# Single edits to a minibinder against an LprI domain-containing protein

The target was a lysozyme inhibitor LprI N-terminal domain-containing protein from Rhodobacterales.

Target sequence: MIYRAILFLTLTATPVMADRINLSNSIQPAETDRYGCAIRPRPDHLTFSSFRDSWRSVAADKLYSLRRYQQVLDTGSCDCAVLQPEWSIIEDEYQGLGFADGPSSTYDDWADAAYFPVISGLRDAVRDLCEGAE

Starting binder sequence: GSRKEVMAMVKEIKARGYESHEDFLNYVLQKIAEYGFTDAESINILKNNASDATYEEVYKALIILFID

Predicted complex (target, then binder):
């Protein structure tokens, strides 16, 4: 019973990265966070790919992480519904802060006042709560 | 990345001269990789937009896209 040569269809396993490798092809987005929760991709209406507007995507990502981490700590829950909530949780605040239709200075000012001073502490506290519960 | 890491990278990129726009973009991408900045979306934004951008627009984009 000789079928090893037939089973070896690895000829099609070309290393795509090696043929047209550039730095972007070696990086894949995470599909699961460090707590085992499925990551919700940022919705298309909060996604911008130009230099002029990409700060709006960054603002959405930061606001989403700020609010979900705060909610983990406020509730004491590490459930995936709290760690990875619906993006709708930030839409009213995103709009009210001017991230949809304001200048990029609205993001700069908000990030310096409300995000960067606290985010590392929140991230660490969430890790202590959710990984330490193992 | 941290603000300190991203600002250090931007400072390195500013300190070098470039023979062409291609030389500049190759060095920027090299530095992103050396600093361990792996966000695929941010890297793709740079690749898709930087050919039409001034040096200053690229520096601003690096700061916005990679400071976490």
């Amino acid at each position: 019973m000789i079928y090893r040569a037939i089973l070896f269809l690895t000829l099609t396993a070309t290393p795509v990265m090696a043929d047209r490798i550039n730095l972007s092809n070696s990086i894949q987005p995470a599909e699961t966070d460090r707590y085992g929760c499925a990551i919700r991709p940022r919705p298309d209406h909060l996604t911008f790919s130009s230099f002029r507007d990409s700060w709006r995507s960054v603002a959405a990502d930061k606001l989403y992480s700020l609010r979900r981490y705060q909610q983990v700590l406020d509730t004491g829950s590490c459930d995936c519904a709290v760690l990875q909530p619906e993006w709708s949780i930030i839409e009213d605040e995103y709009q009210g802060l001017g991230f949809a239709d304001g200048p990029s200075s609205t993001y700069d000012d908000w990030a310096d006042a409300a995000y960067f001073p606290v985010i590392s502490g929140l991230r660490d506290a969430v890790r202590d709560l959710c990984e330490g519960a193992e | 990345g941290s603000r300190k890491e991203v600002m250090a990278m931007v400072k390195e990129i500013k300190a070098r001269g470039y023979e062409s726009h291609e030389d500049f973009l190759n060095y920027v991408l090299q530095k992103i990789a050396e600093y361990g900045f792996t966000d695929a979306e941010s890297i793709n934004i740079l690749k898709n937009n930087a050919s039409d951008a001034t040096y200053e627009e690229v520096y601003k984009a690096l700061i916005i896209l990679f400071i976490d």

All structures and outcomes described here were computed, and none was measured in an experiment.

## Step 1: D68S

The binder's C-terminal residue, D68, made only glancing contact with target K62, Y115, F116 and R123. With serine in its place, the design was predicted to bind about as well as before. S68 brushed the same residues, suggesting that the acidic side chain contributed little in this pose. The starting design remained the current lead.

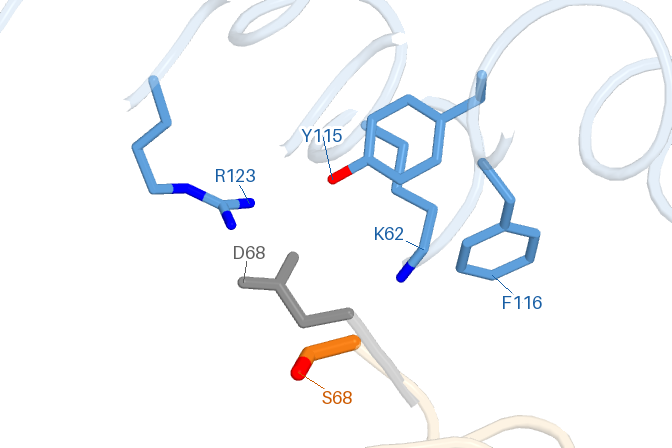
Close-up of D68S with target K62, Y115, F116 and R123, showing the old side chain in gray, the new one in orange and target residues in blue. In every panel, a dashed line is a polar contact in that particular model; only those that persist from model to model count as bonds in the text.

## Step 2: L65I

L65, in binder helix 4, lightly touched target S54 and V58. Its replacement by isoleucine was predicted to be strongly deleterious and was discarded.

I65 grazed the same residues, but the pose shifted. Binder A50 met target F51, binder E57 formed a salt bridge with target R52, and binder I64 reached target Y107. These gains did not explain the outcome. Isoleucine branches close to the backbone and may have fitted this helical site less well.

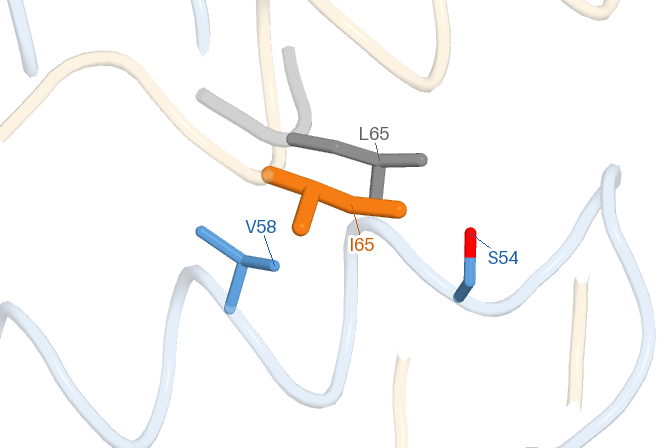
Close-up of L65I with target S54 and V58.

## Step 3: L65W

The same leucine, at the edge of target S54 and V58, was changed to tryptophan. This variant was predicted to bind far more tightly and became the current lead.

W65 rested against target F51 and S54 and hydrogen-bonded to S54. The pose shifted, bringing binder D52 and E57 into salt bridges with target R52 and binder I64 against target Y107, while binder N49 lost its hydrogen bond to the backbone of target S49. The E57 and I64 contacts had also appeared with L65I, so they were unlikely to account for the gain alone. More plausibly, the large indole ring, with its hydrogen-bond donor, filled space that neither aliphatic side chain could reach.

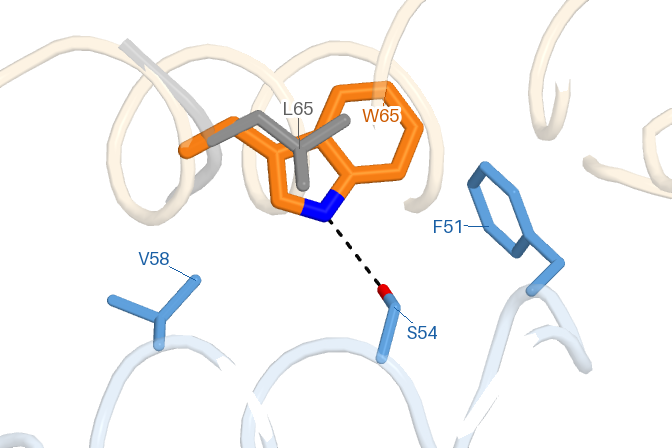
Close-up of L65W with target F51, S54 and V58.

## Step 4: E41D

E41, in binder helix 3, formed a salt bridge with target R42. Shortening it to aspartate gave a design that scored below the current lead and was dropped.

D41 kept that bridge and binder N49 regained its bond to target S49, but binder D52 lost its bridge to target R52. The shorter side chain may have reached R42 only at some cost to the fit elsewhere.

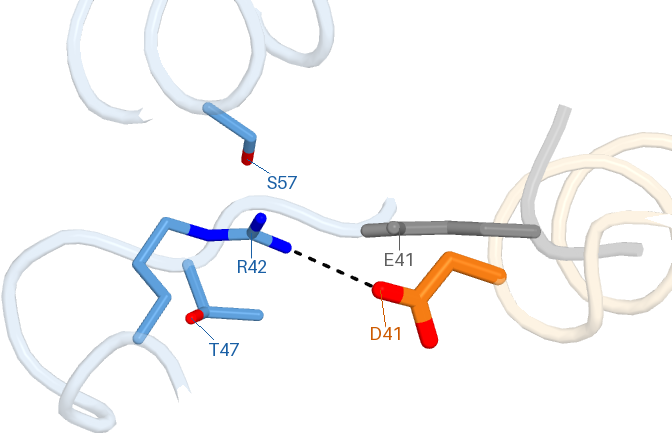
Close-up of E41D with target R42, T47 and S57.

## Step 5: S51K

Binder S51, in the loop after helix 3, had no persistent contact with the target. A lysine there was predicted to be neutral and was not retained. K51 likewise stayed clear of the target, which probably explained the tolerance. The bond from binder N49 to target S49 returned without evident benefit.

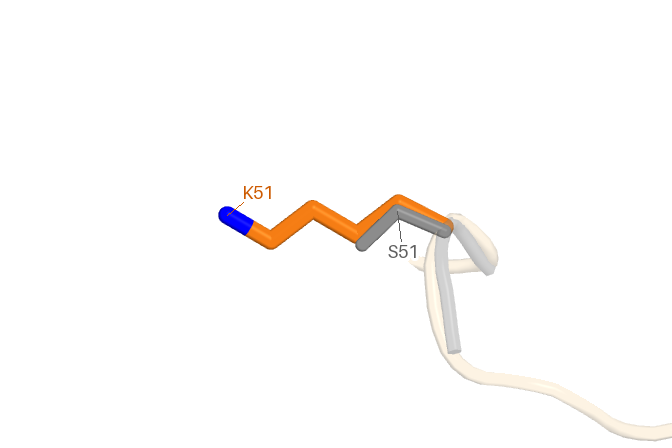
Close-up of S51K, with no target residue near enough to be drawn.

## Step 6: E57R

This edit reversed the charge of E57, the residue in binder helix 4 that paired with target R52. The variant was predicted to bind far worse and was rejected. It could not be placed reliably on the target, so no new contacts were assigned. A likely reason was that attraction to R52 had given way to repulsion between arginines.

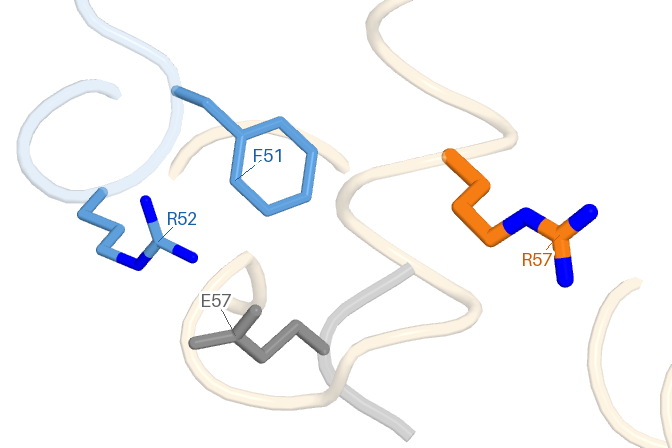
Close-up of E57R with target F51 and R52, the variant laid onto the earlier design's pose.

## Step 7: I45S

I45, in binder helix 3, lay against target S49 and F51. When it was exchanged for serine, the design was predicted to bind more weakly, and isoleucine was kept.

S45 only skimmed target S49, S50 and F51, although binder N49 again bonded to the S49 backbone. A small polar side chain presumably gave up the hydrophobic cover that isoleucine had provided beside the F51 ring.

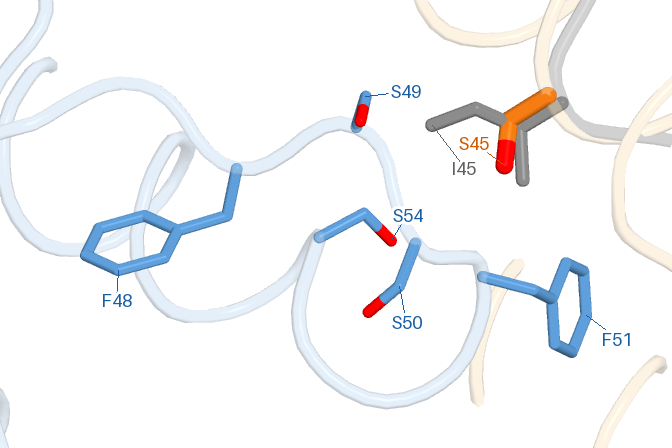
Close-up of I45S with target F48, S49, S50, F51 and S54.

## Step 8: E57S

Binder E57, the salt-bridge partner of target R52, was replaced by serine. The result scored below the current lead and was set aside.

S57 made only faint contact with target F51. Both its own bridge to R52 and that of binder D52 were gone, while the N49 bond to target S49 reappeared. Removing the charge cost less than reversing it had, consistent with R52 favoring an acidic partner and repelling a basic one.

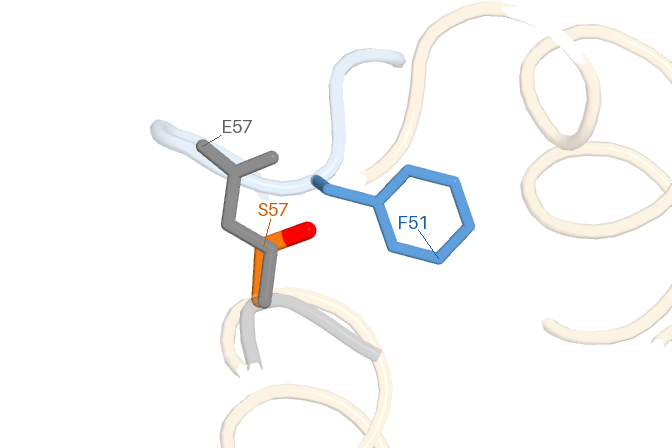
Close-up of E57S with target F51, the old binder laid onto the new pose.

## Step 9: I67A

Near the binder's C terminus, I67 leaned on target F116 and hydrogen-bonded through its backbone to target K62. Truncation to alanine left predicted binding essentially unchanged, and the current lead stood.

A67 preserved both interactions, and binder N49 recovered its bond to target S49. A backbone bond needs no particular side chain, and a methyl group apparently sufficed against F116.

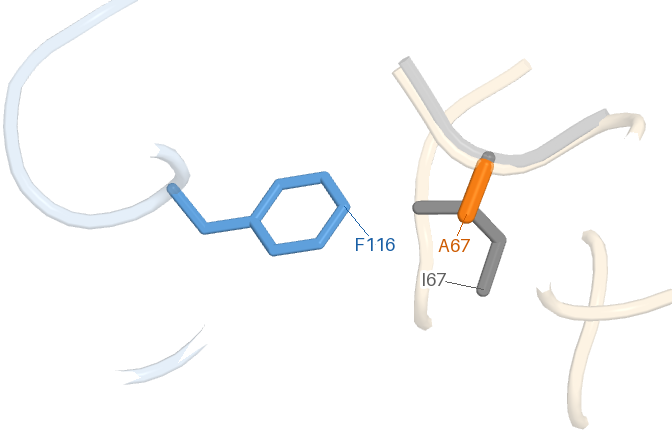
Close-up of I67A with target F116.

## Step 10: K47E

K47, in binder helix 3, made no lasting contact with the target. With glutamate at this position, the design was predicted to bind better, and it was carried forward as the current lead.

E47 nestled against target N22 and L23, accepted hydrogen bonds from the backbone of L23 and S24, and also bonded to the S24 side chain. Nearby, binder I32 and A33 closed on target L23, and binder A40 met target I27. A carboxylate can accept bonds from backbone amides, which lysine's ammonium group cannot, so it probably anchored this target segment against the binder's hydrophobic surface.

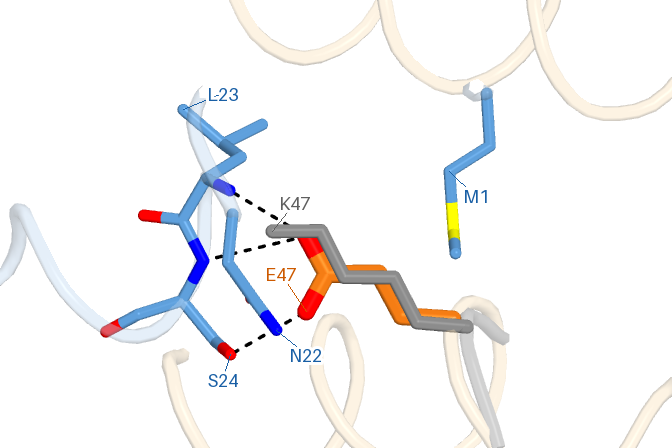
Close-up of K47E with target M1, N22, L23 and S24, the old binder laid onto the new pose.

## Step 11: E47N

Binder E47, which contacted target N22 and hydrogen-bonded to L23 and S24, was changed to asparagine. The edit was predicted to be deleterious, so glutamate stayed.

N47 did not engage the target consistently, and the pose moved. Binder I32 and A33 left target L23, and binder N44 lost a hydrogen bond to target S24. Polarity alone seemed insufficient, and the site probably needed glutamate's reach, its charge or both.

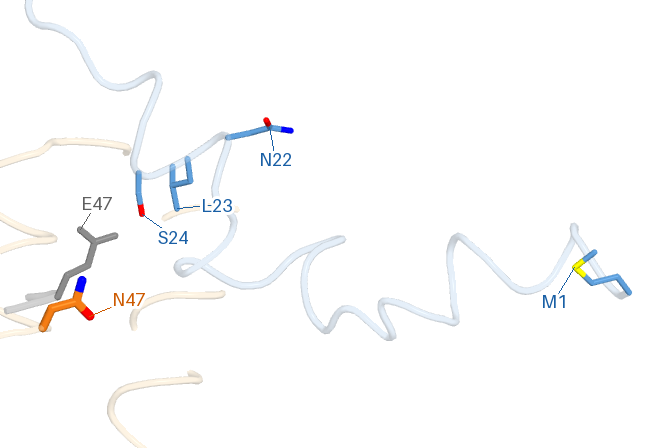
Close-up of E47N with target M1, N22, L23 and S24.

## Step 12: A33K

A33, in binder helix 2, sat against target L23. The lysine variant scored level with the current lead and was not adopted. K33 maintained the contact, perhaps because the aliphatic part of lysine could stand in for the methyl group while its charge faced solvent.

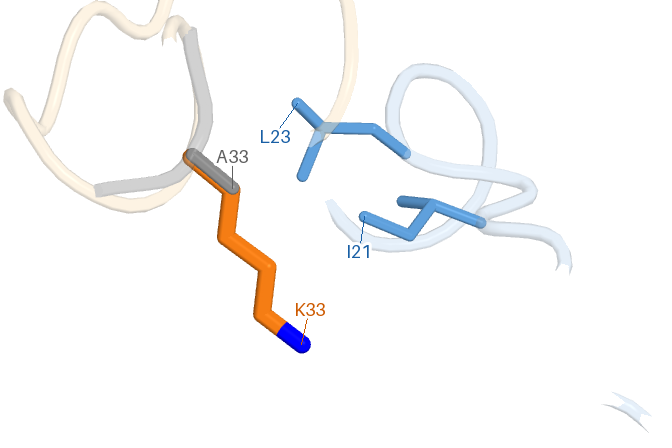
Close-up of A33K with target I21 and L23.

## Step 13: L29F

L29, also in binder helix 2, only grazed target L23. Phenylalanine at this site was predicted to bind worse and was not kept.

F29 brushed target R4 and L23 without settling against either, and binder E57 lost contact with target F51. The ring may have disturbed the binder's own packing, but the local contacts offered no clear explanation.

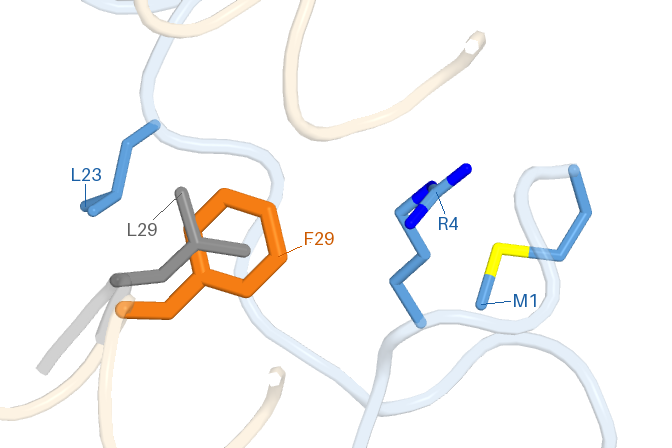
Close-up of L29F with target M1, R4 and L23.

## Step 14: E22Q

E22, in binder helix 2, had no stable partner on the target. Its conversion to glutamine was predicted to be neutral, leaving the current lead in place. Q22 came into marginal contact with target R20, and the position appeared too peripheral for its charge to matter.

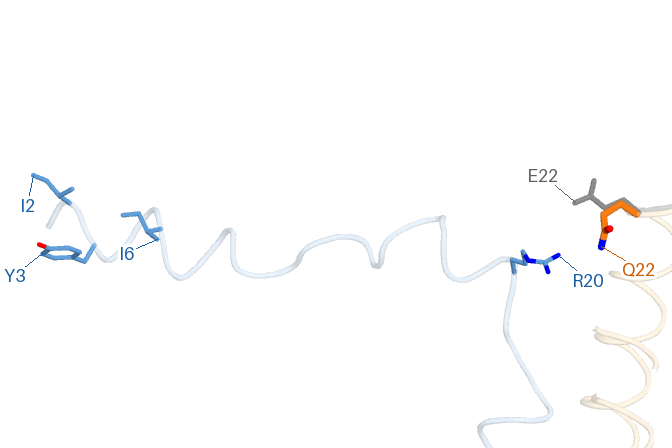
Close-up of E22Q with target I2, Y3, I6 and R20.

## Step 15: T38D

T38, in the binder loop before helix 3, touched target I27. Aspartate there was predicted to bind about equally well and was not taken forward. D38 still lay against I27, suggesting that this contact depended little on which small polar side chain made it.

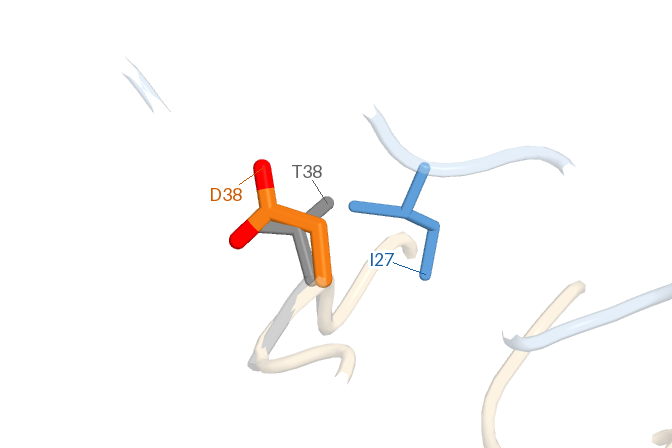
Close-up of T38D with target I27.

## Step 16: I45H

Binder I45, still resting on target S49 and F51, was replaced by histidine. This design was predicted to bind more weakly than the current lead and was discarded.

H45 hydrogen-bonded to the backbone of target S49 and contacted S49 and S54, but no longer covered F51. Binder E57 also left F51, binder N44 lost its bond to target S24, and binder E41 approached the like-charged target D61. As with serine, a polar residue seemed a poor substitute for hydrophobic contact with F51, even with an added hydrogen bond.

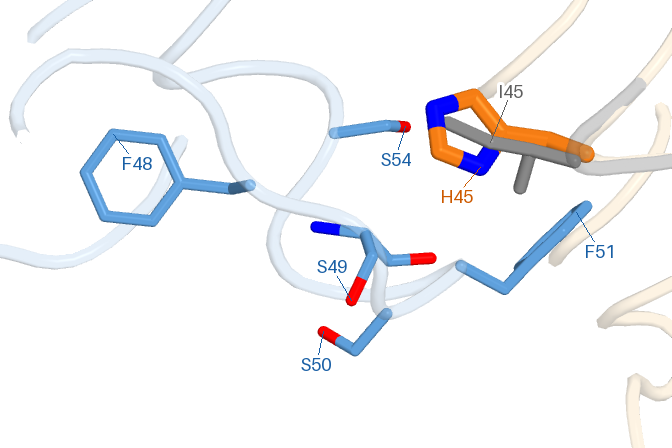
Close-up of I45H with target F48, S49, S50, F51 and S54.

## Final design

The best design carried L65W and K47E. It was predicted to bind far better than the starting binder, and its interface was modelled with confidence.

Final binder sequence: GSRKEVMAMVKEIKARGYESHEDFLNYVLQKIAEYGFTDAESINILENNASDATYEEVYKALIIWFID

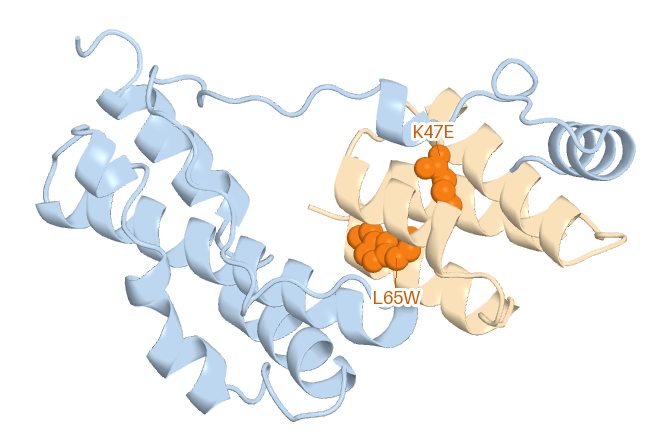
The whole final complex, with the target in pale blue, the binder in pale orange and the side chains that differ from the start as orange spheres.

## What the predictions favored

The predictions favored a hydrophobic enclosure around target F51, formed chiefly by binder I45, A50, A53, V58, A61 and W65. Position 65 did best with a large aromatic residue able to hydrogen-bond to target S54, and position 45 with isoleucine over either polar alternative. Beside this patch, binder I64 covered target W55, V58 and Y107.

Glutamate was preferred at binder position 57, which joined D52 in pairing with target R52, and at position 41, opposite target R42. It was also preferred at position 47, where it held target L23 and S24 next to binder I32, A33 and I43. Binder R3 formed a salt bridge with target D112 but was never varied.

Binder positions 22, 33, 38, 51, 67 and 68 each tolerated the edit tried, although position 68 was tested only in the starting design, and D68 bonded to target Y115 and R123 in the final one. The predictions argued most strongly against a positive charge at binder position 57 and isoleucine at 65. They also disfavored serine at 57, polar residues at 45, shorter side chains at 41 and 47, and phenylalanine at 29.